# Tuning a nanobody against a bacterial aldolase

The target is 4-hydroxy-4-methyl-2-oxoglutarate aldolase from Pseudomonadota.

Target sequence: MKNSEGNFRAETPAVRRATGASDPEPAISCADIYDTFHAELGVCSLQFRSLGKREAFFGPAETVATFEDHTPVLKCVSAVGNGRVLVVDGRGSLTTGVMGDRLAEMARMNGWAGVVINGAVRDSAAIDAMAFGVKALGATARRSWQASSGRFGGQLRFGDITIDRGDWIYADRDAVLVSRSELDMTLVKGAAVAE

Starting nanobody, numbered sequentially along the chain: QVQLVESGGGVVQPGRSLRLSCAASGFTDIVYVMGWYRQAPGKQRELVASISVDSGTTNYADSVKGRFTISRDNSKNTMYLQMNSLKPEDTAVYYCARFTLDPSDAYEFRPYWGQGTQVTVSS

Folding the sequences together gives this model.
Amino acid sequence: MKNSEGNFRAETPAVRRATGASDPEPAISCADIYDTFHAELGVCSLQFRSLGKREAFFGPAETVATFEDHTPVLKCVSAVGNGRVLVVDGRGSLTTGVMGDRLAEMARMNGWAGVVINGAVRDSAAIDAMAFGVKALGATARRSWQASSGRFGGQLRFGDITIDRGDWIYADRDAVLVSRSELDMTLVKGAAVAE
Amino acid sequence: QVQLVESGGGVVQPGRSLRLSCAASGFTDIVYVMGWYRQAPGKQRELVASISVDSGTTNYADSVKGRFTISRDNSKNTMYLQMNSLKPEDTAVYYCARFTLDPSDAYEFRPYWGQGTQVTVSS
């Protein structure tokens, strides 16, 4: 629901996308979001690690599917993020990382709000030191030695949720939530949502 | 001996224009992305504009859309940034970048950066 009051007419991308690398970390709680919007949400059942100094982030989804190959992820994060959340379906593989510190830094520099990975990362200590947020299932030393084509912008299905490009992702230390549309965060009790 | 050499920086008044150039030499890898990044005092380096070489698609940070134009001249191996309607918040060191992939080394990602050129917008 959009409020047509004067201050909300400032659909300022920076305020609405307060999860970008240059913006303050949003003060959201996935539990409080769930309590308000549970009938409209998918709750990912996978158990993610939070990596990076930004444990909370949200934004519209961009999607990529890849299996044990980081080069499709590189293609995504090389583009301007504009506060989008990149969702990577690596088919849950913990054998080979699909993002390391270089790709995470590129995502940060290019204005992505955060990354959610059904799979593994590399260089987790370096990622943890960044002003950025990554959710992943684990970490490993292995990388791909062969490139593949990947699949971009398609529907992803994992963790008992379905994610389409343009769906809204809300993530914190505890959870990754999916909504088909942007939630009216002013309805969440106790939310500290920047306007 | 890979080199990226920026030129065209300087001090200008608000509302004026500058054109940055980045001449490249010595590259043998597949260039995947080329672009301009900037770092303002006390801030981290951030994207200004880029070109995806395969598709020719250009990307711009929201703060510069409609004011800045990235372009290239492949015959001179040179990339440009036309900066119009400059504002004080555009003050930064501007870096040109090339990001390459080496297919003979399992598509090893290799970032290359210029030394940077100062742009100062002040009255």

The structures and binding effects below, however plausible, are all computed rather than measured.

## CDR2 and the target's V80 loop

The first variant carries N59→D in the binder's CDR2, where N59 rests against the target's V80. Could this swap cost the binder some of its grip? Yes, the predicted grip loosens, and no reliable bound pose emerges. Aspartate is about the size of asparagine, so a charge beside the nonpolar valine may be the trouble here. The starting sequence remains the working design, the one each new variant is built on and compared with.

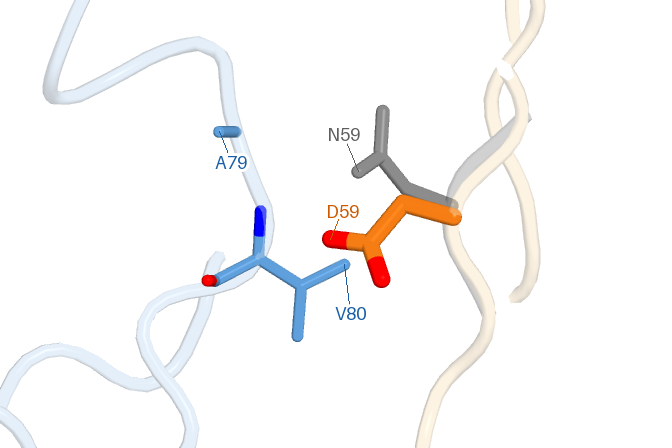
N59→D is overlaid on the earlier pose near target A79 and V80, with the old side chain gray, the new one orange and the target's residues blue. The close-ups each come from a single predicted structure, whose polar contacts are dashed; only those that persist from model to model count as bonds in the text.

Nearby, the binder's S50 has no consistent partner on the target. Does S50→D push the predicted affinity up or down? Down, and by a long way. The variant has no dependable pose to inspect, but the site may have room for little more than serine, and burying a carboxylate is costly.

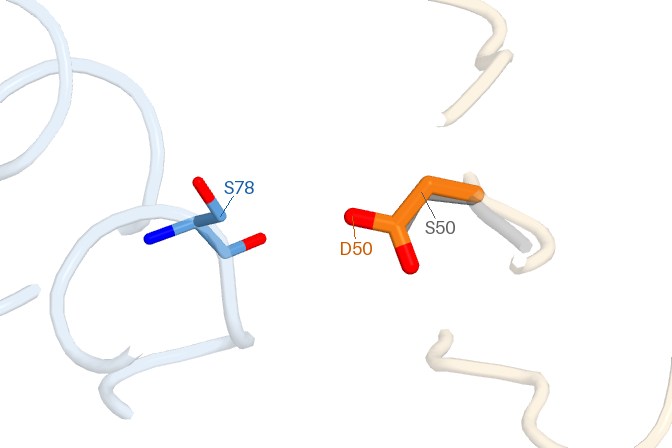
S50→D is laid onto the earlier pose beside target S78.

## CDR1 and CDR3, from K75 to the R143 loop

In CDR3, E108 forms a salt bridge with the target's R143. Does the E108→Q variant outperform the working design? No, they are predicted to perform alike. Q108 hydrogen-bonds to the same arginine, while binder Y32 picks up target L74 and binder F109 picks up target L103. A neutral polar partner seems enough for R143, but with no clear gain, E108 stays.

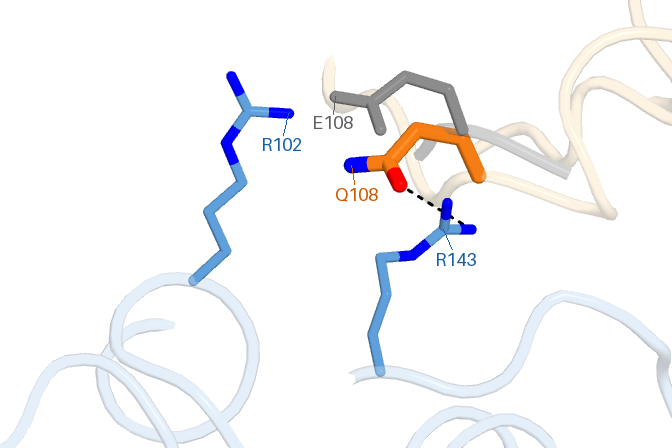
E108→Q is shown with target R102 and R143.

Next comes Y32→L/D105→N. In CDR1, Y32 leans on the target's K75, while D105 in CDR3 makes no lasting contact. Does binding drop after these swaps? No, it stays level in the prediction. L32 settles against target L74, N105 only grazes target R143, and binder V33 meets target S78. The binder's R45 loses its backbone hydrogen bond to target R108. Gains and losses may cancel, and the pair is set aside.

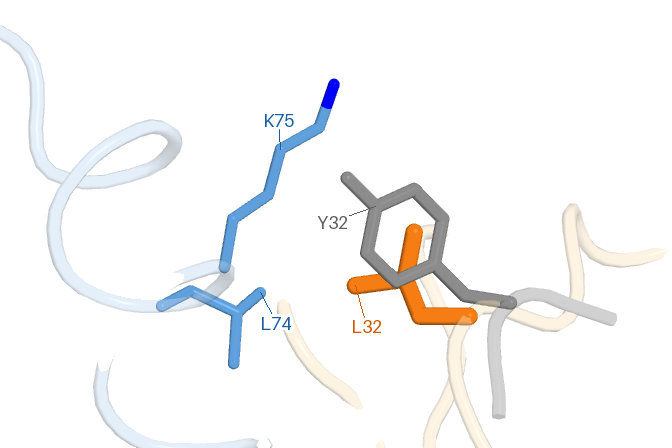
The Y32→L half of the pair appears with target L74 and K75.

Y32→V replaces that same ring on the target's K75 with a much shorter side chain. What is the impact on binding strength? Computed strength is essentially unaffected. V32 finds no steady partner, though its neighbor V33 again meets target S78. The tyrosine's contact looks dispensable, but the working design is unchanged.

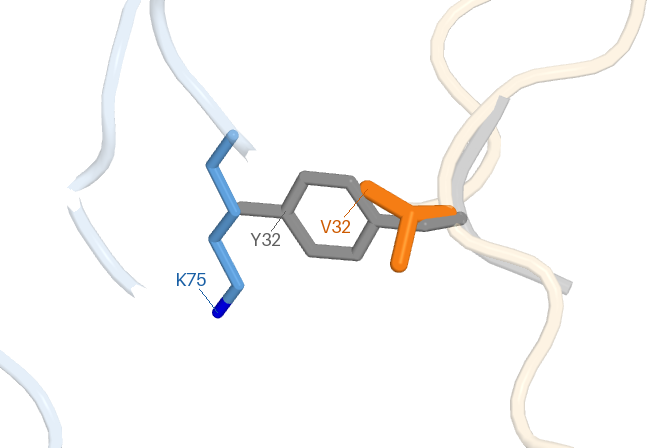
Y32→V is shown near target K75, with the old binder laid onto the new pose.

The binder's Y107 lies against the target's A147. If we need a binder at least as good as the working design, does Y107→K clear that bar? Yes, it is predicted to match it, though not to replace it.

K107 forms a salt bridge with target D69, hydrogen-bonds with H70, S144 and Q146, and lies along H70, T71 and the stretch from S144 to A147. Binder D105 also gains a salt bridge to target R143 and contact with W145. So rich a network does not explain a tie. Perhaps stripping water from the charged groups costs as much as their new partners repay.

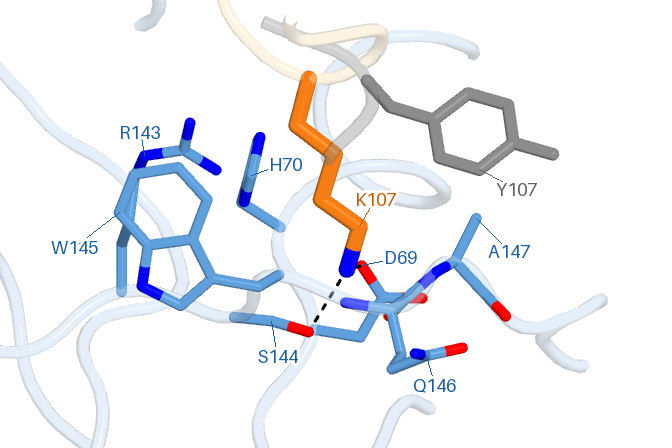
Y107→K is shown among target D69, H70 and residues R143 through A147.

One position earlier, the binder's A106 sits against target W145 and makes a backbone hydrogen bond to R143. Could A106→D weaken the binder's hold? Yes, the modelled hold slackens, leaving no trustworthy pose. An arginine nearby might seem to invite an acid, but alanine's bond to it needs no side-chain charge. A small methyl group probably suits the tryptophan better than a carboxylate does.

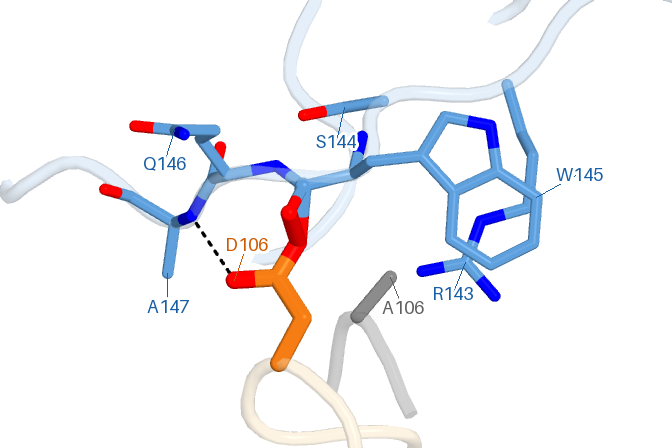
A106→D is shown beside the target loop from R143 to A147.

## CDR contacts with the target's loops and helices

N59→F/Y107→N changes two separate contacts, binder N59 on target V80 and binder Y107 on target A147. Which way does the pair move the expected affinity? Down. The binder cannot be placed with confidence. Added bulk at 59 or lost packing at 107 could be responsible, and this variant alone cannot separate them.

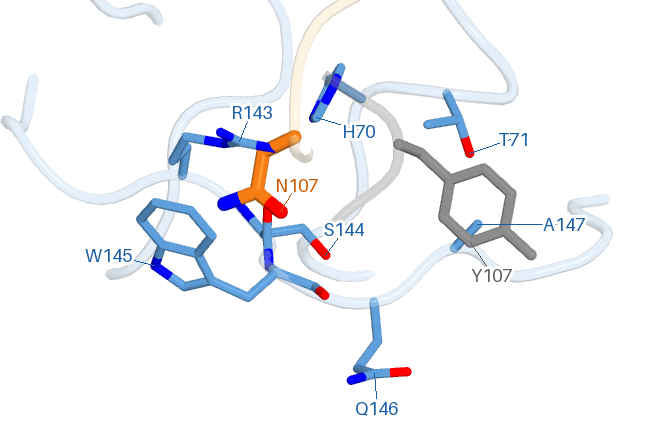
Y107→N is overlaid on the earlier pose with target H70, T71 and R143 through A147.

In V33→L/F99→S, the binder gives up a valine that just brushes target S78 and a phenylalanine that presses on target M106. Does this variant bind better than the working design? No, it is predicted to underperform, and its pose is uncertain. Serine may be too small and polar for the hydrophobic patch, or leucine may crowd S78. Neither swap can take the blame alone.

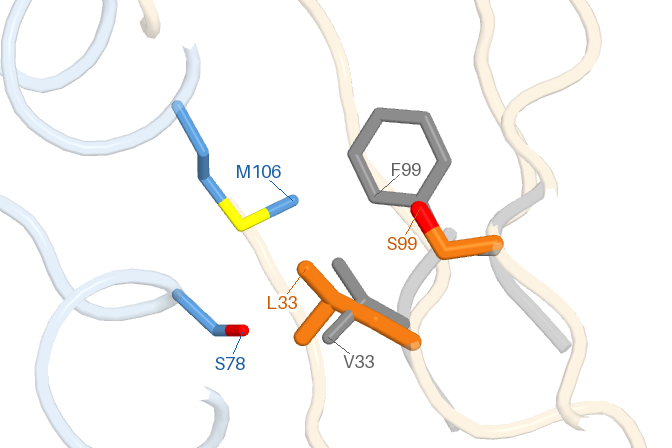
V33→L/F99→S is shown with target S78 and M106.

Y32→K/F109→M removes two of the binder's rings. Y32 touches target K75, while F109 nestles among target L74, R102 and M106 and makes a backbone hydrogen bond to R102. Does binding fall? Yes, predicted binding falls, with no convincing pose. Flexible methionine may fill the space between the helices less well than a flat ring, and lysine may be repelled by K75, but the two effects are entangled.

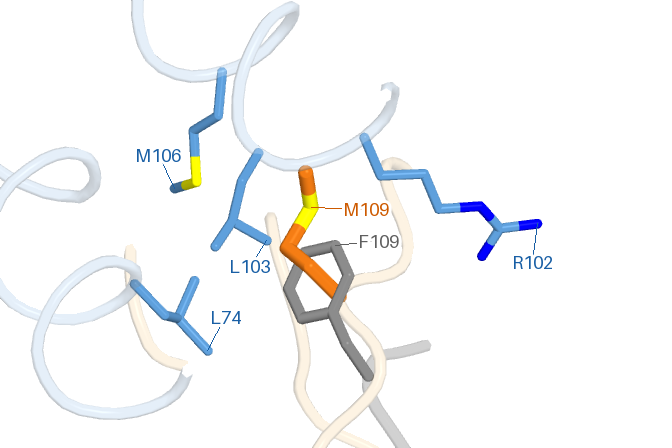
F109→M is shown amid target L74, R102, L103 and M106.

## CDR2 beside S78, A79 and V80

S50→K puts a long, positive side chain where the binder's serine has no regular target contact. What does that do to binding strength? Computed strength decreases, and the bound arrangement is unresolved. Both charges have now fared poorly here, which suggests a shortage of space or a dislike of buried charge of either sign.

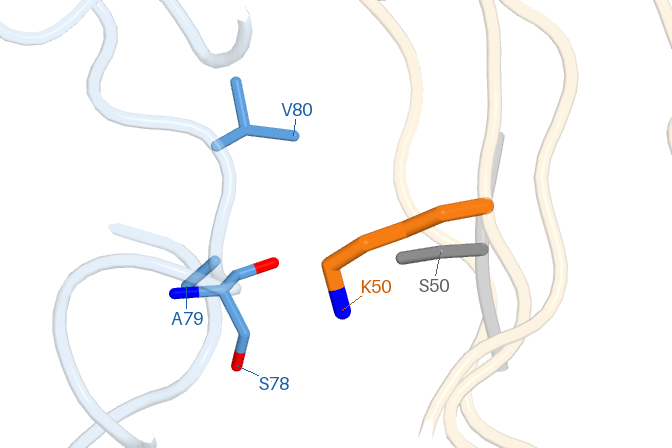
S50→K is shown next to target S78, A79 and V80.

Now N59→F appears alone, replacing the binder's asparagine against target V80. Is this variant at least as good as the working design? No, it falls short in the prediction and lacks a reliable pose. This swap is therefore enough to do harm without Y107→N. Phenylalanine beside valine sounds like a good match, but the site seems to prefer something compact as well as uncharged.

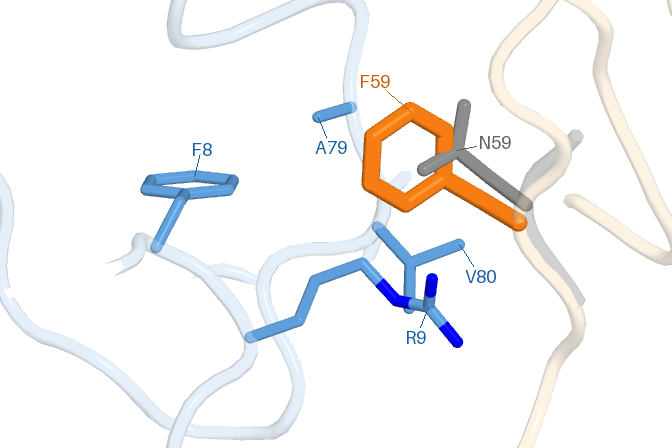
N59→F is shown with target F8, R9, A79 and V80.

S50→H offers a mostly neutral ring in place of the binder's unpartnered serine. Could it cost some grip? Yes, the predicted grip loosens, again without a well-defined pose. Charge alone is now an unlikely explanation. Aspartate, lysine and histidine are all larger than serine, so crowding is the simplest inference that fits them all.

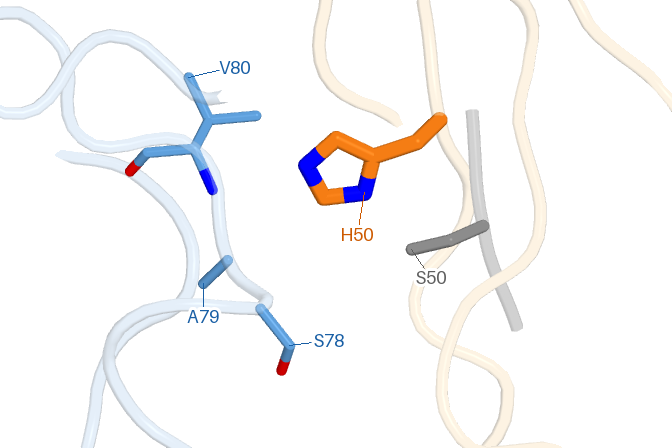
S50→H is shown alongside target S78, A79 and V80.

## CDR3 and CDR1 around the target's helices

F99→V trades the binder's aromatic ring on target M106 for a small, branched side chain. Does the modelled affinity go up or down? Up, by a large margin, and this variant becomes the working design.

V99 still touches M106, and contacts appear elsewhere: binder Y32 with target L74, binder V33 with target S78, and binder L47 with target A79. At the target's R108, the binder loses Q44's packing and R45's backbone hydrogen bond. A plausible reading is that the bulky ring props the surfaces apart, while valine lets them settle together. Unlike the serine tried earlier alongside V33→L, it also keeps the position hydrophobic.

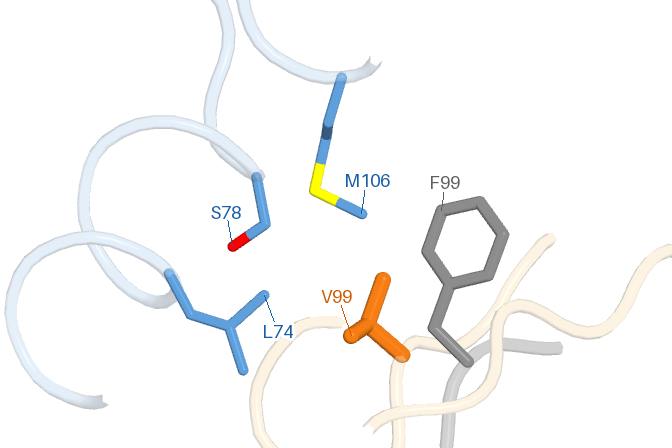
F99→V is shown with target L74, S78 and M106.

With V99 in place, the binder's D105 still has no stable target contact. Does a D105→N variant outperform the new working design? No, it is predicted to do worse, so D105 stays. N105 has no stable contact either, and the contacts offer no explanation for the loss.

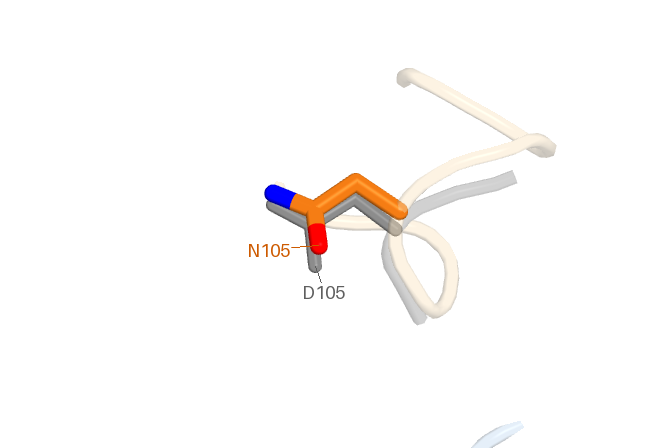
D105→N is shown with no target residue close enough to draw.

Y32→L/P111→L brings in a leucine in each of CDR1 and CDR3. In the working design, binder Y32 lies across target T71, L74 and K75, while binder P111 only skims target R102. Does binding go down with this pair? No, predicted binding goes up instead, and both swaps join the working design.

L32 concentrates on target L74 and L111 reaches target M106, while the binder's W113 loses touch with target M109. Each leucine meets a nonpolar partner, which probably helps. Y32→L was part of a tie earlier, making it tempting to credit P111→L, but the background differs and neither swap is tested alone.

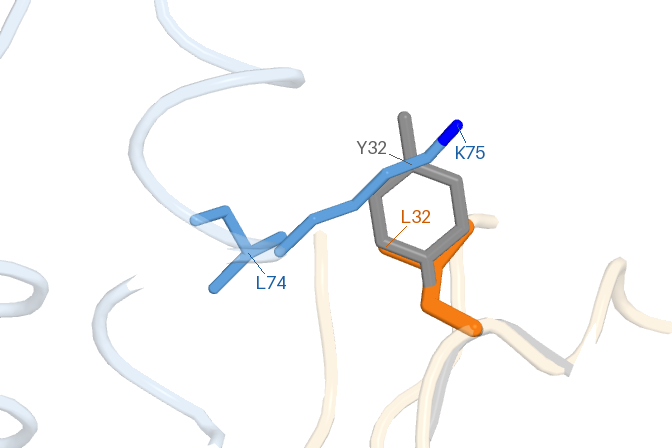
Y32→L is shown with target L74 and K75, the old binder superimposed on the new pose.

D105→N returns on this leucine-bearing background, where the binder's aspartate again has no steady partner. What is its effect on binding strength here? The computed strength is about the same, and the swap is not kept. N105 also stays clear of lasting contact. The same swap can evidently rank differently in closely related designs, for reasons the contacts do not reveal.

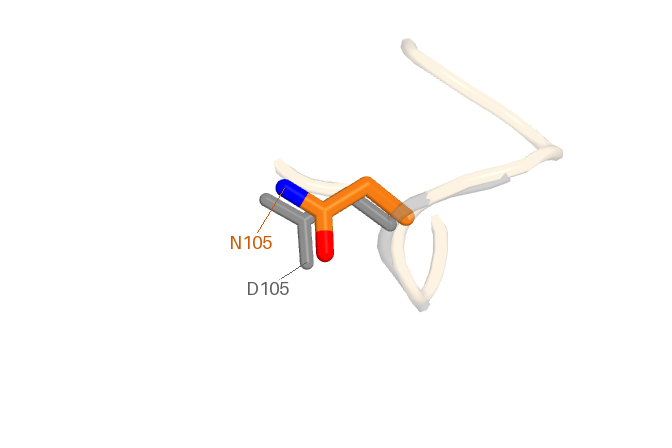
D105→N appears without target residues, as none lies near enough to draw.

## The whole interface

The best design overall is the starting nanobody with Y32→L/F99→V/P111→L. It is predicted to bind far better than the start, and its interface is modelled with confidence.

Final sequence: QVQLVESGGGVVQPGRSLRLSCAASGFTDIVLVMGWYRQAPGKQRELVASISVDSGTTNYADSVKGRFTISRDNSKNTMYLQMNSLKPEDTAVYYCARVTLDPSDAYEFRLYWGQGTQVTVSS

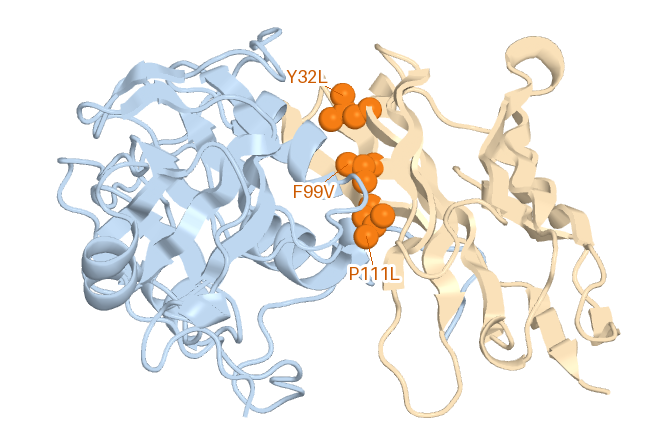
The final complex has the target in pale blue and the binder in pale orange, with the side chains from Y32→L/F99→V/P111→L as orange spheres.

So what does this target want from a binder? The predictions favor well-fitted hydrophobic side chains against its helices. Binder L32 meets target L74, V33 meets S78, L101 meets T71 and L111 meets M106. The binder's V99, which in the final model lies against target L74 and S78, gives the clearest lesson: a compact nonpolar residue does much better there than a large ring. Binder F109 spans target L74, R102, L103 and M106 and looks worth keeping, although it is only ever changed as part of a pair.

Polar contacts surround that core in the model. Binder E108 forms salt bridges with target R102 and R143, though glutamine serves about as well on the starting background. Binder D54 pairs with target K75, and binder Y60 and D62 hydrogen-bond to target N82. The framework adds Y37 against target M109 and N110, and L47 against target A79, V80 and N110. Apart from E108, these positions are untested.

Against the target's loops, the predictions favor small, uncharged binder residues: serine at 50, which ends up hydrogen-bonded to the backbone of target V80, asparagine at 59 and alanine at 106. They argue against larger side chains at 50, an acid or a bulky ring at 59, and an acid at 106, and they give no reason to neutralize D105. Position 107 accepts tyrosine or lysine about equally despite their very different contacts, so on this surface the predictions favor a good fit over simply touching more of the target.